Interviewer: The target is an SRPBCC family protein.

Target sequence: MENLSSYESRIGKIRSGEEKIFNFVTDMRNFSRFLPGHTVENWEASADKCSFEVSPVGKSRISIVRKDPYNTVKYTGYGLNNTEFNLWVQLKELHANDTRVKLTIKADLNPGLKMLASKYIKDFLDKLVSGMEEFKDWDNTNC

Starting binder: MSEKEKAYQKAFDSKDVEAVLKVALEFKDFPVFIGALILLFYSPEEREEFAKDLADFLREQLN

Designer: All structures and binding effects here are computed, not measured.

Interviewer: What do I34F and D53W do to the binder?

Designer: I34 rests against target A117 and I121, while D53 makes a salt bridge to target K119 and a hydrogen bond to Y120. The pair is predicted to diminish binding sharply. No reliable pose emerges; crowding and lost polar bonds are both plausible causes.

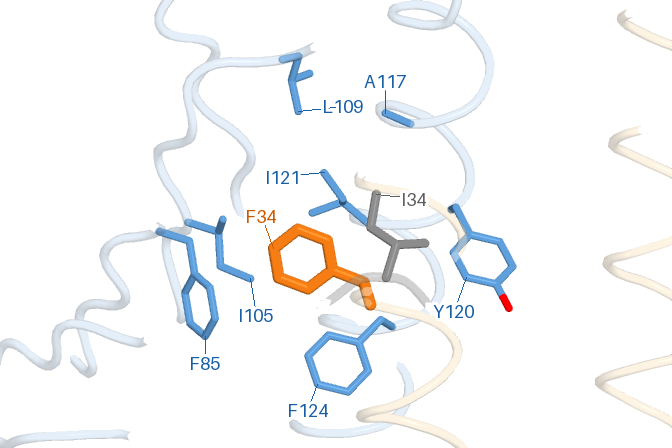
I34F near target A117, Y120 and I121, with the old side chain gray, the new one orange and target residues blue. Here and below, any dashes link polar atoms that lie close in one sampled model; the text follows the consensus of the predictions, so the two can differ.

Interviewer: And E26Y, K28M, Y42D and D53E?

Designer: E26 and K28 have no lasting contacts. Y42 lies against target Y120 and K127, hydrogen-bonding to D123 and nearby backbone, and D53 pairs with target K119. This variant underperforms badly in silico, with no dependable pose. Aspartate at 42 removes a ring and may repel target D123.

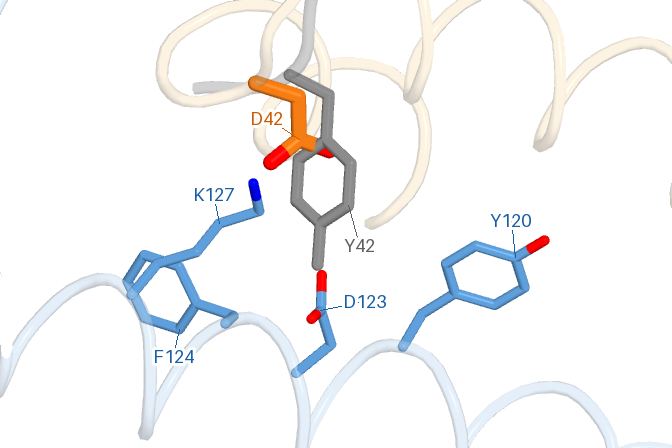
Y42D overlaid on the earlier pose, beside target Y120, D123, F124 and K127.

Interviewer: What about F30T, V32N, L39T and L40W?

Designer: F30 touches target L113 and L116; the others together cover target P36, T39, V54 and V57. The modelled interaction gets much weaker, and the binder's placement is uncertain. Three hydrophobic side chains turning polar could explain that, as could the tryptophan's bulk.

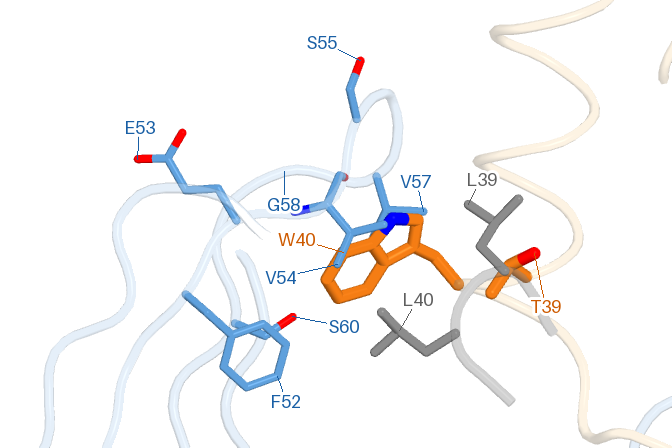
L40W and L39T overlaid on the earlier pose, near target F52, V54 and V57.

Interviewer: How do E18K and F57Y fare?

Designer: E18 has no regular partner, and F57 sits against target G112 and L113. Predicted binding is improved, so this becomes the baseline, the design further mutations build on. K18 reaches target P56. Y57 keeps the ring's contacts, adds target L116 and hydrogen-bonds to N110. Either mutation could be responsible.

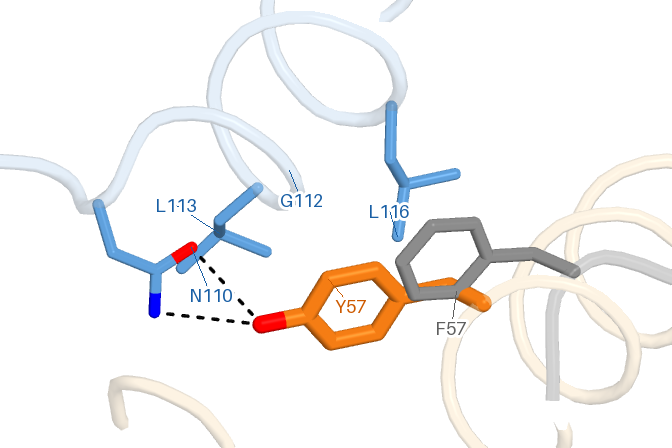
F57Y with target N110, G112, L113 and L116.

Interviewer: And G35A with L37I?

Designer: In the binder's third helix, G35 grazes target V57 and L37 meets target F124. The variant outperforms the baseline in silico, and both mutations stay. Their contacts hardly change, though binder F33 now touches target L109. Alanine may steady the helix better than flexible glycine.

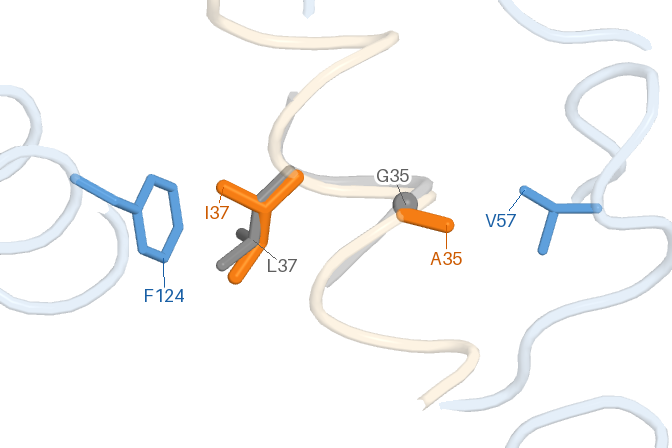
L37I and G35A with target F124 and V57.

Interviewer: What happens with E49L and L54W?

Designer: In the fourth helix, E49 pairs with target K119, and L54 brushes target L116. Predicted binding is greatly reduced. W54 gains contact with target L113 and L116, but binder F30 loses L116, and the salt bridge from position 49 disappears. The tryptophan may compete with existing packing.

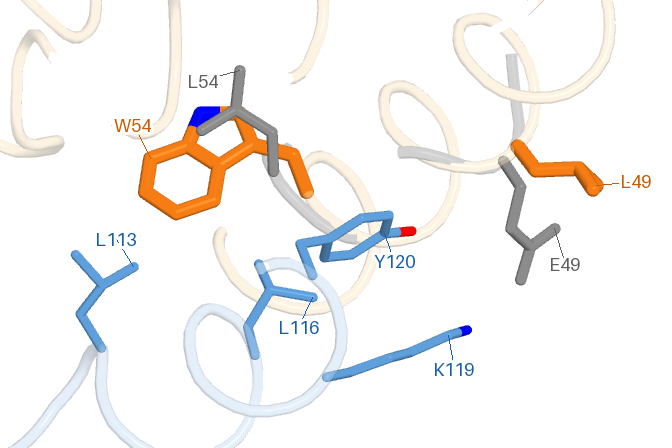
L54W and E49L with target L113, L116, K119 and Y120.

Interviewer: And K28R with F30E?

Designer: Both are loop positions: K28 has no stable contact, while F30 covers target L113 and L116. The modelled interaction gets far weaker. R28 finds no partner, E30 only skims the target, and binder Y57 loses its hydrogen bond. A charge probably suits those leucines poorly.

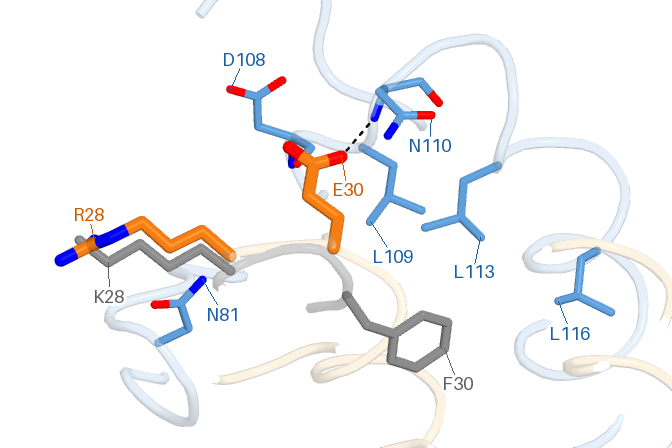
F30E and K28R with target N110, L113 and L116.

Interviewer: What of F30Y, F33I, L39E and F50I?

Designer: F30 covers that leucine pair, and F33 nestles among target F85, A107, L109 and I121. L39 meets target V54, and F50 target Y120. The set is predicted to diminish binding severely, leaving no trustworthy pose. Losing two rings and putting a charge beside valine may all contribute.

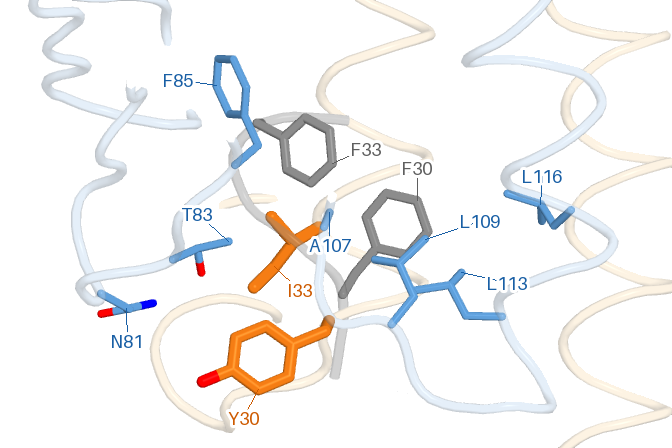
F33I and F30Y overlaid on the earlier pose, near target F85, A107, L109 and L113.

Interviewer: How about F41L, Y42I, D53S and Y57I?

Designer: F41 touches target L35 and F124; the others line the target helix from G112 to K127. This variant underperforms heavily in silico. The binder shifts, and although L41 takes over some of Y42's partners, the other three lose steady contact, perhaps because they are too short.

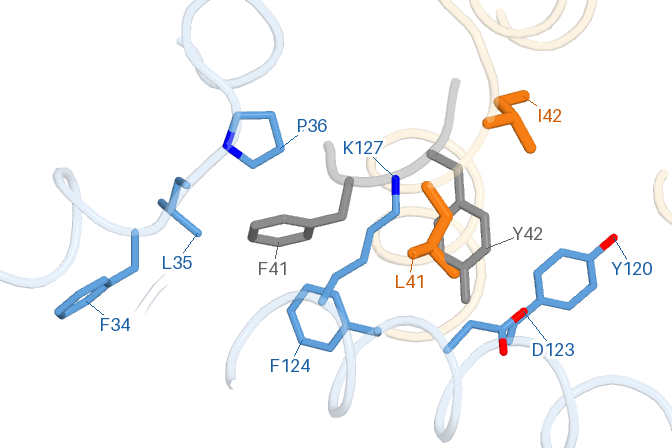
F41L and Y42I with target L35, Y120, D123, F124 and K127.

Interviewer: And K22I with A35K?

Designer: K22 leans on target P56, and A35 just reaches target V57. Predicted binding is sharply reduced. K35 presses on that valine, but I22 disengages, and binder Y57's bond to target N110 goes. A long, charged side chain at 35 may disturb the fit.

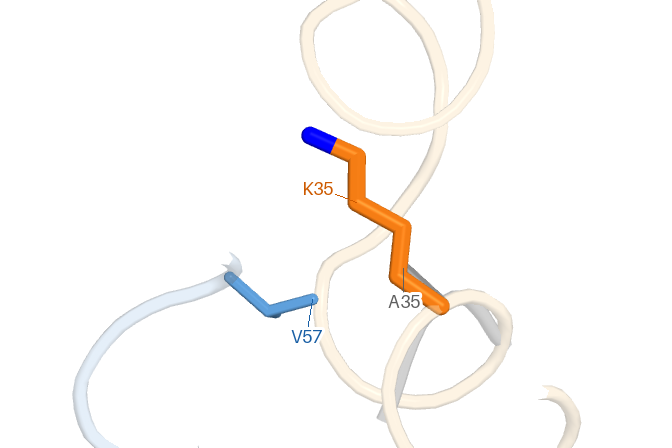
A35K beside target V57.

Interviewer: What do I34M and F50M do?

Designer: I34 contacts target I121, and F50 lies against target Y120. The modelled interaction gets much weaker. M34 meets target A117 instead, and M50 still touches Y120, but binder F30, L40 and D53 each lose packing. Flexible methionines may hold the surface less precisely.

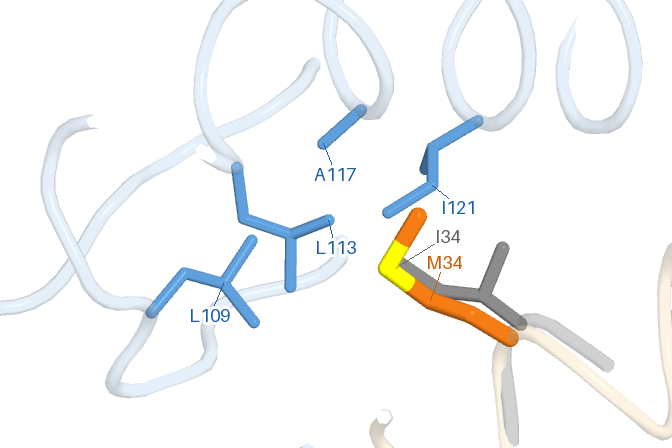
I34M with target L109, L113, A117 and I121.

Interviewer: And L25I with E49L?

Designer: L25 touches target V57, and E49 bridges to target K119. Predicted binding is essentially unchanged, so the baseline stays. I25 keeps its contact, while L49 gives up the salt bridge. That bridge seems dispensable, which points to L54W as the likelier problem in the earlier pairing.

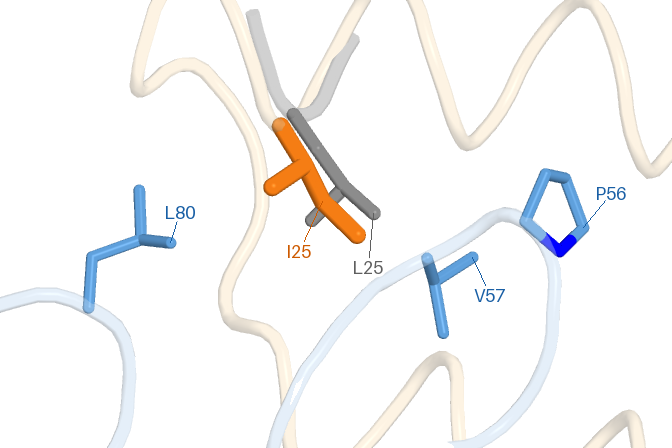
L25I with target P56, V57 and L80.

Interviewer: What about I34M, A35L, E46Q and D53I?

Designer: I34 and A35 sit by target I121 and V57. E46 pairs with target K127, though close to like-charged D123, and D53 engages target K119 and Y120. The variant underperforms by a wide margin in silico. With no credible pose, lost salt bridges and altered packing remain only possible explanations.

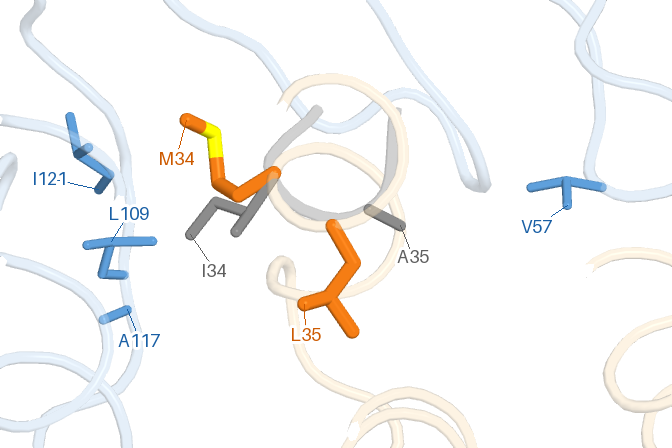
I34M and A35L with target V57, L109, A117 and I121.

Interviewer: And F41D with Y42G?

Designer: F41 covers target L35 and F124, while Y42 rests on target Y120 and K127. These mutations are predicted to diminish binding greatly, and no convincing complex forms. Removing both rings probably leaves that hydrophobic surface uncovered.

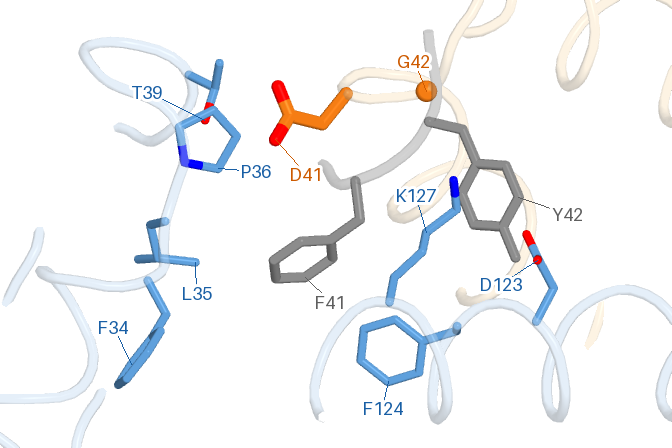
F41D and Y42G overlaid on the earlier pose, near target L35, F124 and K127.

Interviewer: How do L25K, V32L, I38V and Y42F fare?

Designer: L25 touches target V57, V32 now meets target G79 and T83, and I38 contacts target Y120. Y42 hydrogen-bonds to target Y120, D123 and F124. The set is predicted to boost binding and becomes the baseline. K25 hydrogen-bonds to the backbone of target P56 and V57, L32 reaches that valine, and V38 retains its partner. F42 fits against target Y120, D123, F124 and K127, suggesting that the ring matters more than the hydroxyl. No single mutation can be credited.

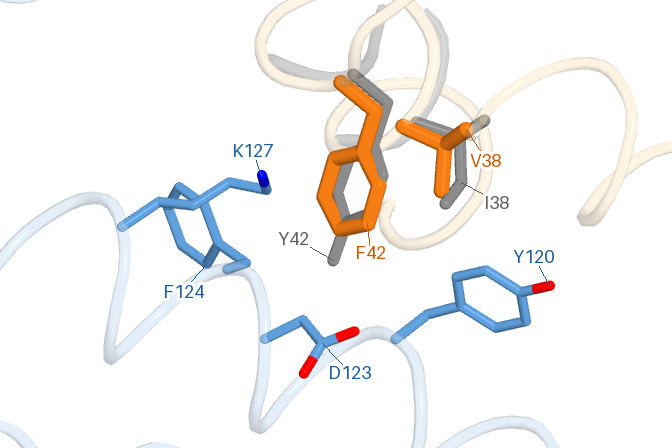
Y42F and I38V with target Y120, D123, F124 and K127.

Interviewer: And K15G with S43T?

Designer: Both are loop residues without persistent target contacts. The modelled interaction stays about the same, and neither mutation is kept. The replacements find no partners either, which likely explains it.

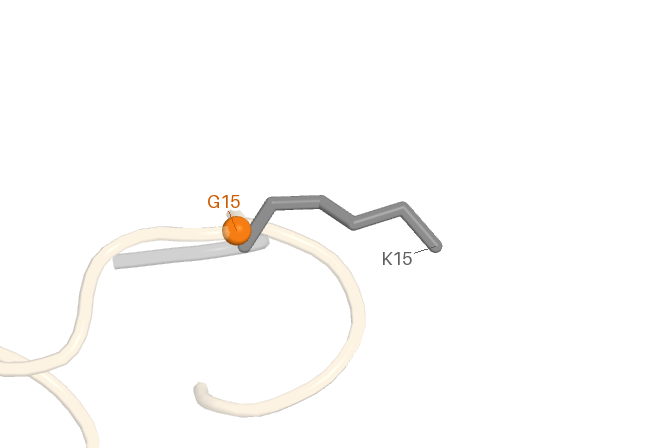
K15G, with no target residue close enough to draw.

Interviewer: Which design comes out best overall?

Designer: The one carrying E18K, L25K, V32L, G35A, L37I, I38V, Y42F and F57Y, which far outperforms the starting binder in silico.

Final binder: MSEKEKAYQKAFDSKDVKAVLKVAKEFKDFPLFIAAIVLLFFSPEEREEFAKDLADYLREQLN

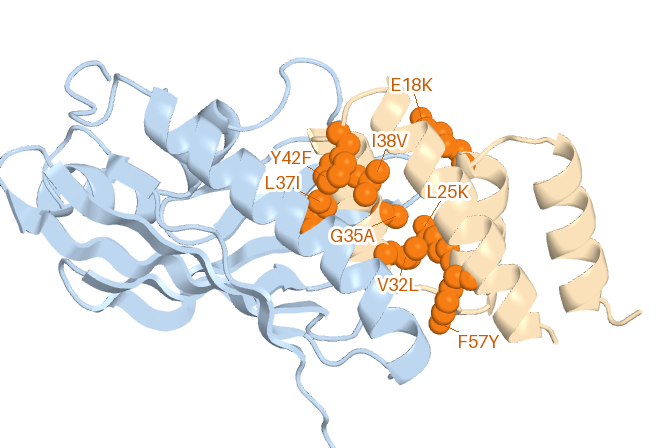
The final complex, with the target pale blue, the binder pale orange and mutated side chains as orange spheres.

Interviewer: What does this target want from a binder?

Designer: The predictions favor aromatic rings along the target helix from G112 to K127: binder F30 and Y57 on its leucines, F50 on its Y120, and F41 and F42 around its F124. Binder F33 fits between target F85, A107 and I121. Aliphatic side chains at binder positions 32, 34 and 37 to 40 fill out the hydrophobic face, with a small alanine at 35.

The favored polar contacts are binder K25 to the backbone of target P56 and V57, binder Y57 to target N110, and binder D53 to target K119 and Y120. The salt bridge from binder E49 looks optional.

The predictions argue against stripping rings, putting charges at binder positions 30, 35, 39, 41 or 42, and adding tryptophan at 40, 53 or 54. Because the mutations come in groups, each single-position preference remains an inference.